Engineer: The target is 50S ribosomal protein L29 from Candidatus Peregrinibacteria: MTKQTSIAELRRMQIKDLLGEIRAQEHTVSKLRLGVKLRKEKDTAKYRGEKRQLARMCTVLAEKQTEELPAQKPGSTVSVSQKSAAKHAHSPSKKS

The starting nanobody is: EVQLVESGGGLVQAGGSLRLSCVASGISSSPDSMAWYRQPPGNERDWVATIAFSITLYADSVKGRFTVSRDNAKNTLYLQMNSLEPEDTATYYCWDLESDIWGQGTLVTVSS

A model of the two together, with the target as the first chain:
């Protein structure tokens, strides 16, 4: 799958999409690694090429994580306080 | 909805070690891809480490000193921090890359 994975394309992907590509690539690399280890896969250059592509994808993921920050405290908004109040009401159900 | 709770932060001397935990709750299975970020005092949040499937990635500043791992049976992400330096002082956050959810953070202070 090194075919459609230009660095420009990888950079344009959202992290979620890039993770899907990495999952697929990791699976491919793992199958090839096992096949080479068991002498069932003769094309070791293919294995090395797919490893190299996986490393490239991981580099892009690291770049995105350095550049993109998650939203500030998405679970700490006033809405979270409302949820806590509901749970806390059920928590102190001792009913005094 | 997924909630993440970090723990394990504290005060430690330079050269020391600390292990942070991040427990994911509100789901039936562990998130496949999670990361640690940190925010030094007065600075923006920086990426520290990521674990995605069987892949681990580290920022250059922590490579060789920090190890990310997870225990899927416990829905817990770990960050083992060794050879701590004062520059590692920050609030550490875990983040679920798929759902874009992160916790409140745990403070790590490294003193000389």
């Amino acid at each position: 799958m090194t075919k459609q994975t230009s660095i420009a394309e990888l950079r344009r992907m959202q992290i979620k999409d890039l993770l899907g590509e990495i999952r697929a690539q990791e699976h491919t690399v793992s199958k090839l690694r096992l096949g080479v280890k068991l002498r069932k896969e003769k094309d070791t250059a293919k294995y090395r090429g797919e490893k190299r592509q996986l490393a490239r994808m991981c580099t892009v993921l690291a770049e995105k994580q350095t550049e993109e920050l998650p939203a500030q405290k998405p679970g700490s908004t006033v809405s979270v306080s409302q949820k806590s109040a509901a749970k806390h009401a059920h928590s102190p159900s001792k009913k005094s | 909805e997924v909630q993440l709770v970090e723990s394990g932060g504290g005060l430690v001397q330079a050269g020391g070690s600390l292990r942070l935990s991040c427990v994911a709750s509100g789901i039936s299975s562990s998130p496949d891809s999670m990361a640690w970020y940190r925010q030094p005092p007065g600075n923006e949040r920086d990426w520290v480490a990521t674990i995605a499937f069987s892949i681990t990635l580290y920022a250059d500043s922590v490579k060789g000193r920090f190890t990310v791992s997870r225990d899927n049976a416990k829905n817990t992400l770990y960050l083992q921090m060794n050879s701590l330096e004062p520059e590692d002082t920050a609030t550490y956050y875990c983040w679920d890359l798929e759902s874009d959810i992160w916790g409140q953070g745990t403070l790590v202070t490294v003193s000389s």

How does it sit?

Analyst: All structures and binding effects here are computed, not measured, and numbering is sequential along each chain. The binder's CDR2 lies against target helices, around Leu19, Glu26 and Cys58. Its framework meets the target's Gln65 and the following loop, while CDR3 reaches Ile15, Leu19 and Pro70.

Engineer: What about valine in place of Phe53, tryptophan in place of Ser54 and isoleucine in place of Leu57, all in CDR2?

Analyst: That candidate is predicted to bind far more weakly. Originally, Phe53 covers the target's Leu19, Ile22 and Arg23, Ser54 hydrogen-bonds to its Glu26, and Leu57 rests on its Cys58 and Leu61. No reliable pose emerges, so the cause is unclear.

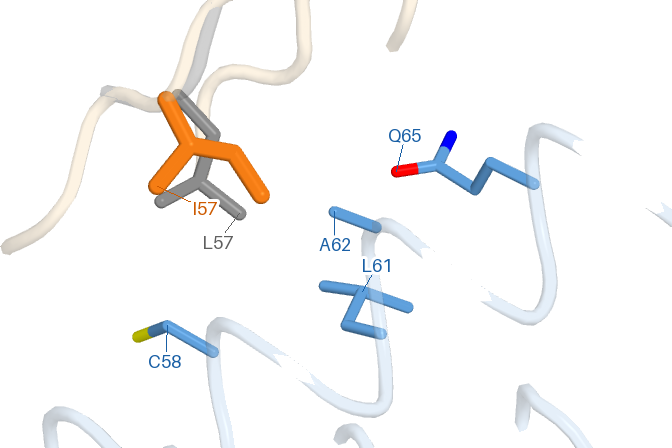
Isoleucine (orange) in place of Leu57 (gray), overlaid on the earlier pose near target Cys58 and Leu61 (blue). Only one of the repeated predictions is pictured each time, with dashes for its possible hydrogen bonds; some don't hold up in repeat predictions, and the text doesn't count them.

Engineer: Valine in place of Phe53 with tyrosine in place of Leu57?

Analyst: It comes out far behind in the prediction, again with uncertain placement. Valine may cover too little helix, or tyrosine may crowd the space leucine fills.

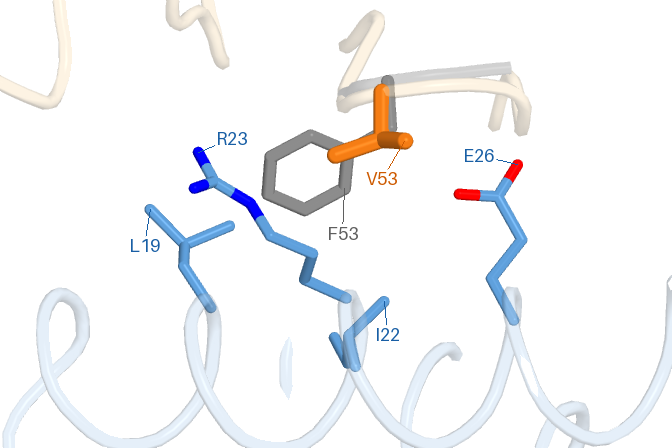
Valine in place of Phe53, overlaid on the earlier pose near target Leu19, Ile22 and Arg23.

Engineer: Glutamine in place of Thr50 and alanine in place of Phe53 in CDR2, plus isoleucine in place of Trp95 in CDR3?

Analyst: The modelled interaction gets weaker. Two rings go, including Trp95's against target Pro70, and Thr50's hydrogen bond to target Gln65 is at risk. Without a dependable pose, I can't separate these effects.

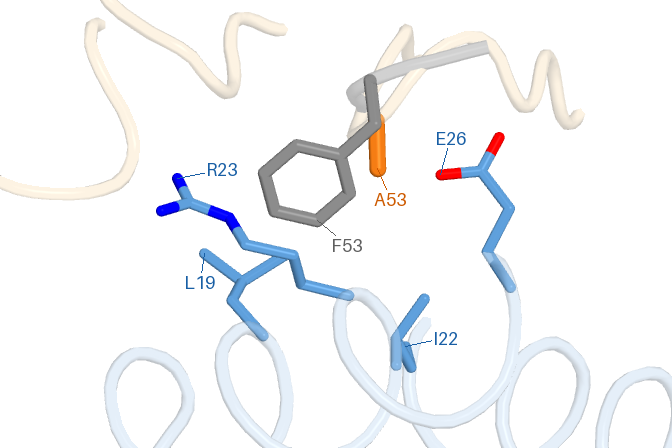
Alanine in place of Phe53, overlaid on the earlier pose near target Leu19, Ile22 and Arg23.

Engineer: Just tyrosine in place of Phe53?

Analyst: Predicted binding is about unchanged. The ring still meets the target's Ile22 and Arg23, adds Glu26, and trades packing on Leu19 for a hydrogen bond to its backbone. A similar ring apparently does a similar job.

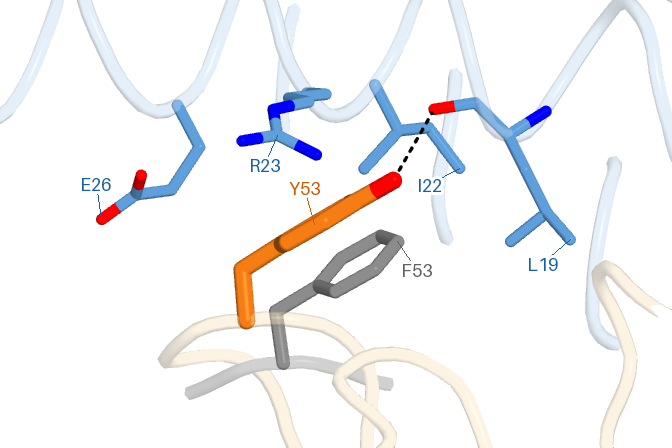
Tyrosine in place of Phe53, with target Leu19, Ile22, Arg23 and Glu26.

Engineer: Asparagine in place of Asp32 in CDR1, and serine in place of Ile55 in CDR2?

Analyst: This comes out level in the prediction. Asp32's salt bridge to target Arg23 disappears, while serine hydrogen-bonds to target Glu26 instead of packing on it and Cys58. The effects may cancel, or both may be small.

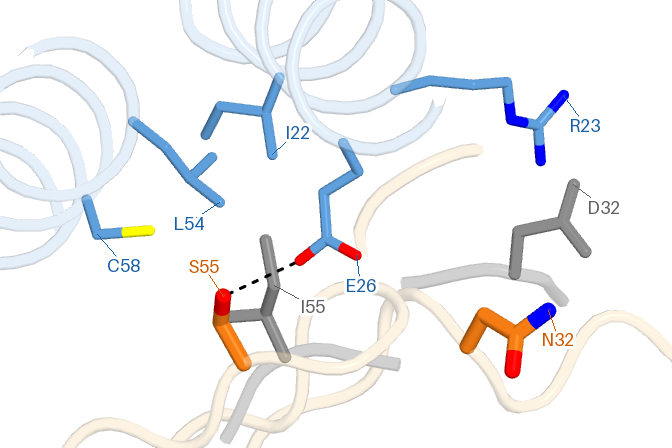
Serine in place of Ile55 and asparagine in place of Asp32, with target Arg23, Glu26 and Cys58.

Engineer: Leucine in place of Thr50, tyrosine in place of Leu57 and, in CDR3, glycine in place of Asp100?

Analyst: Together they are predicted to weaken binding greatly, leaving no trustworthy pose. Leucine cannot reproduce threonine's side-chain hydrogen bond to target Gln65, and tyrosine adds bulk, while Asp100 has little contact to lose. No swap is isolated.

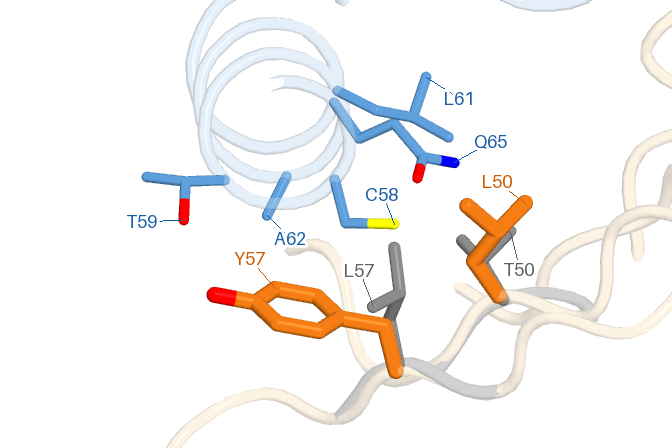
Tyrosine in place of Leu57 and leucine in place of Thr50, overlaid on the earlier pose near target Cys58, Leu61 and Gln65.

Engineer: Asparagine in place of Phe53, alone?

Analyst: It is predicted to bind worse. Its pose is uncertain, but since tyrosine is tolerated, I infer that a small amide cannot replace a ring over the target's nonpolar Leu19 and Ile22.

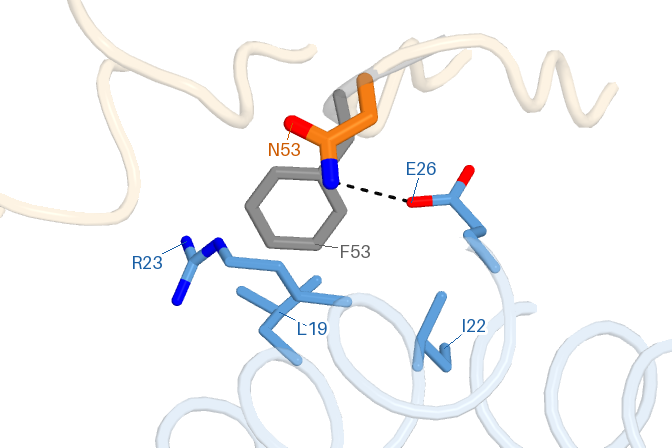
Asparagine in place of Phe53, with target Leu19, Ile22 and Arg23.

Engineer: Tyrosine in place of Asp100?

Analyst: That swap is predicted to strengthen binding, and the candidate becomes the running best. Aspartate only grazes the target's Pro70 and Ala71, whereas tyrosine packs against Ala71, plausibly through its longer reach and flat face. The binder's Tyr37 also gains a hydrogen bond to target Gln65.

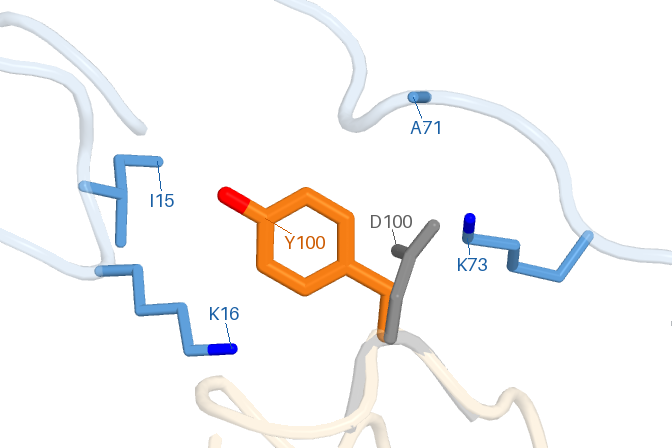
Tyrosine in place of Asp100, with the old binder overlaid on the new pose near target Lys16 and Ala71.

Engineer: From there, tryptophan in place of Phe53, glutamate in place of Ser54 and valine in place of Tyr100?

Analyst: It comes out behind in the prediction. Tryptophan keeps only target Arg23, glutamate loses serine's hydrogen bond to the like-charged target Glu26, and valine makes no lasting contact. Any of these could contribute.

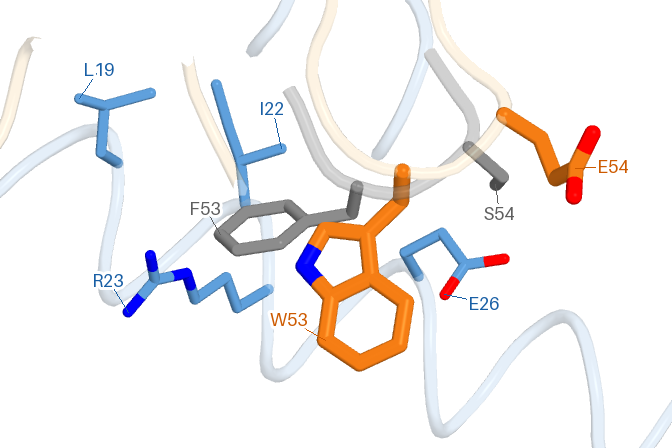
Tryptophan in place of Phe53 and glutamate in place of Ser54, with target Leu19, Arg23 and Glu26.

Engineer: Threonine in place of Pro31 in CDR1, with glutamine in place of Ile55?

Analyst: The modelled interaction gets stronger, making this the running best. Glutamine keeps isoleucine's packing on the target's Glu26, Leu54 and Cys58, and its amide adds a hydrogen bond to Glu26. Neither residue at 31 holds a contact, though removing proline could matter by changing the loop.

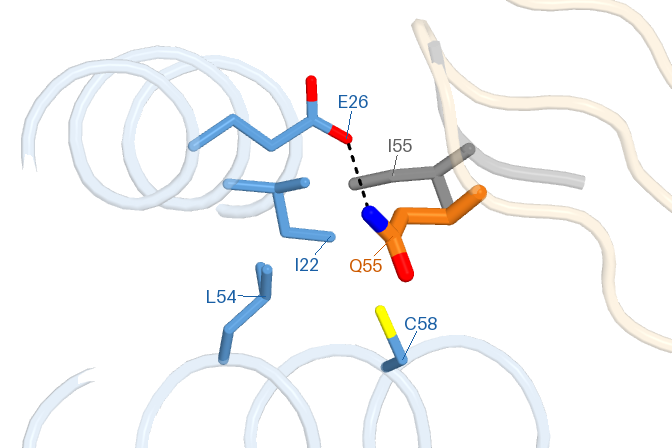
Glutamine in place of Ile55, with target Glu26, Leu54 and Cys58.

Engineer: Threonine in place of Ser33, in CDR1?

Analyst: It is predicted to bind about as well, so serine stays. Both touch target Leu19, and the extra methyl seems to fit, although the binder's Leu97 loses target Ile15 and Leu61.

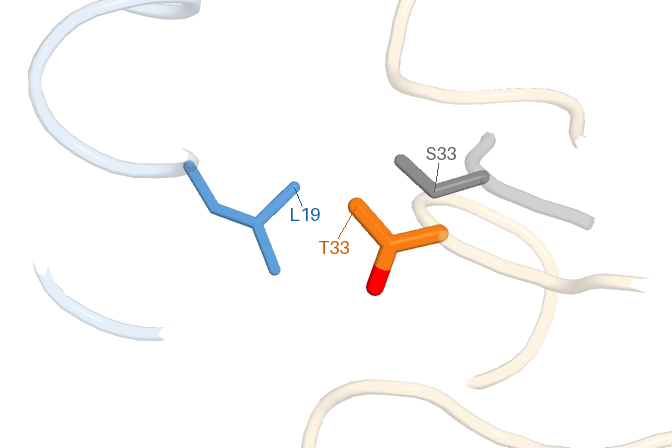
Threonine in place of Ser33, with target Leu19.

Engineer: And tryptophan in place of Ser33?

Analyst: Predicted binding is much weaker. Tryptophan reaches target Ile22 as well as Leu19, but the binder's Phe53 leaves Leu19 and picks up Glu26. The large ring probably competes with its neighbour for space.

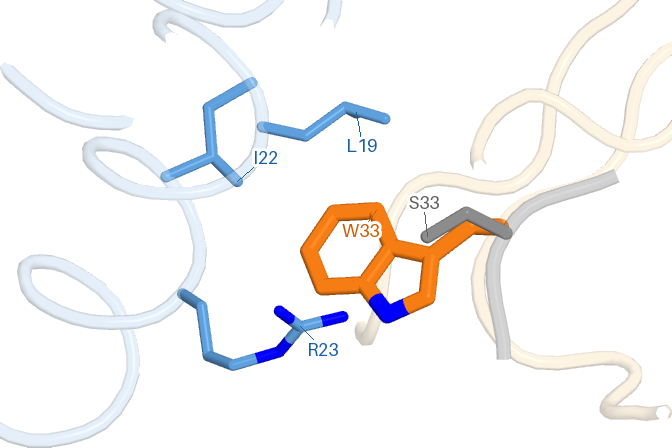
Tryptophan in place of Ser33, with target Leu19, Ile22 and Arg23.

Engineer: In CDR2, valine in place of Ala52 and proline in place of Gln55?

Analyst: This falls far behind in the prediction. Valine packs on the target's Leu19 and Ile22, but the binder's Phe53 loses both. Proline keeps only target Cys58, drops the Glu26 hydrogen bond and may distort the loop.

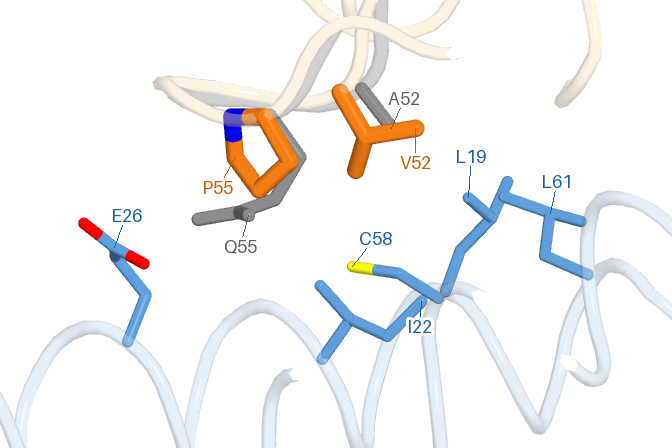
Proline in place of Gln55 and valine in place of Ala52, with the old binder overlaid on the new pose near target Ile22, Glu26 and Cys58.

Engineer: Lysine in place of Leu57?

Analyst: It is predicted to weaken binding. Lysine keeps target Cys58 but exchanges Leu61 for Ala62, and the pose shifts. New contacts, including a salt bridge from binder Glu98 to target Arg23, don't compensate. This nonpolar patch probably suits leucine better than a charge.

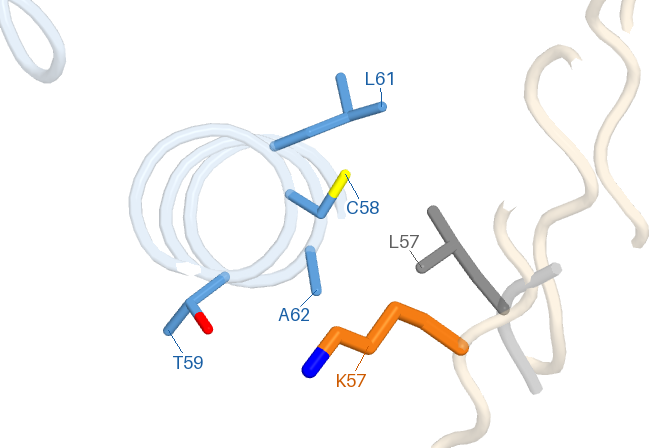
Lysine in place of Leu57, with target Cys58, Leu61 and Ala62.

Engineer: Isoleucine in place of Phe53, with tryptophan in place of Tyr100?

Analyst: The modelled interaction gets much weaker, with no convincing pose. Tyr100 only brushes the target in the running best, so losing the ring at 53 is a reasonable suspect, though tryptophan's bulk could also matter.

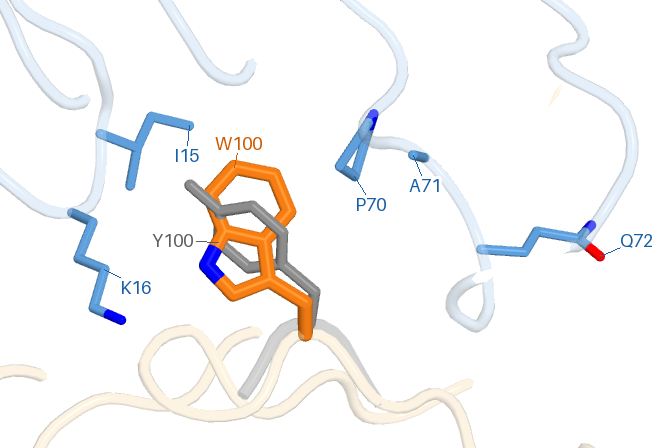
Tryptophan in place of Tyr100, overlaid on the earlier pose near target Lys16, Pro70 and Ala71.

Engineer: Valine in place of Ala52, glycine in place of Ser54 and leucine in place of Thr56, all in CDR2?

Analyst: This is predicted to bind more tightly and becomes the running best. Where alanine hardly makes contact, valine packs on the target's Ile22 and Leu61, and this time the binder's Phe53 keeps its partners. Gly54 and Leu56 make no steady contact, and positions 54 and 55 lose their hydrogen bonds to target Glu26. Added nonpolar packing may outweigh that loss, but the credit belongs to the trio.

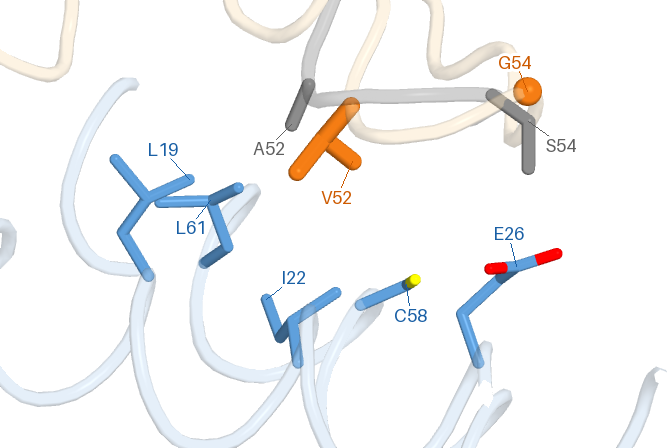
Valine in place of Ala52 and glycine in place of Ser54, with target Ile22, Glu26 and Leu61.

Engineer: Asparagine in place of Ser33, glutamine in place of Thr50 and isoleucine in place of Gln55?

Analyst: It is predicted to bind far worse, and its placement is unresolved. The longer side chains at 33 and 50 might disturb contacts with the target's Leu19 and Gln65, but that is conjecture.

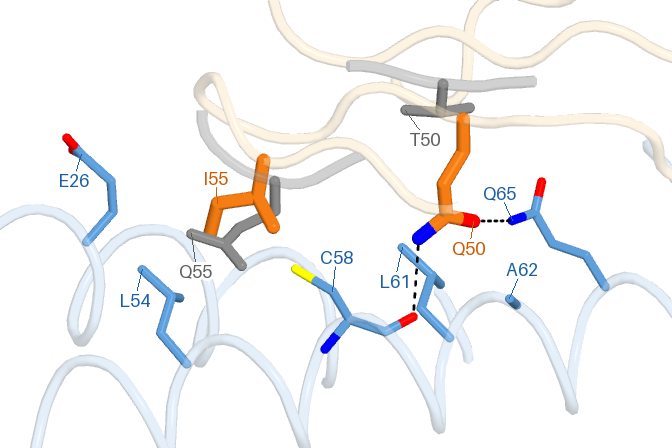
Isoleucine in place of Gln55 and glutamine in place of Thr50, overlaid on the earlier pose near target Leu54, Cys58 and Gln65.

Engineer: Which design is best overall?

Analyst: The one carrying Thr31, Val52, Gly54, Gln55, Leu56 and Tyr100: EVQLVESGGGLVQAGGSLRLSCVASGISSSTDSMAWYRQPPGNERDWVATIVFGQLLYADSVKGRFTVSRDNAKNTLYLQMNSLEPEDTATYYCWDLESYIWGQGTLVTVSS

It is predicted to bind far better than the start, with moderate confidence in the interface.

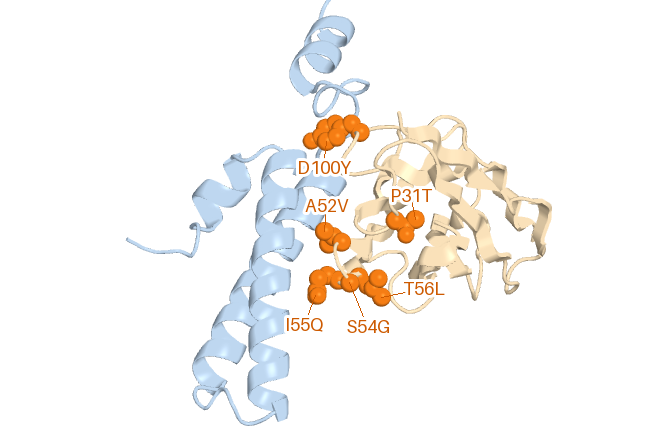
The final complex, target pale blue and binder pale orange, with changed side chains as orange spheres.

Engineer: So what does this target want?

Analyst: The predictions favor nonpolar cover over its Leu19, Ile22, Cys58 and Leu61: phenylalanine or tyrosine at binder position 53, leucine at 57 and, in the right company, valine at 52. Position 33 suits something small. Tyrosine is favored at 100, where it finally hydrogen-bonds to the backbone of target Lys16.

The best model keeps binder Tyr37, Trp47 and Thr50 hydrogen-bonded to target Gln65, and Trp95 and Trp102 against target Pro70. Its Gln55 packs on target Leu54 and Cys58, while hydrogen bonds to Glu26 appear dispensable.

The predictions disfavor tryptophan at 33, lysine at 57 and asparagine at 53. Other nonaromatic residues at 53, replacements for Thr50 and proline at 55 also warrant caution, though they appear only in combinations.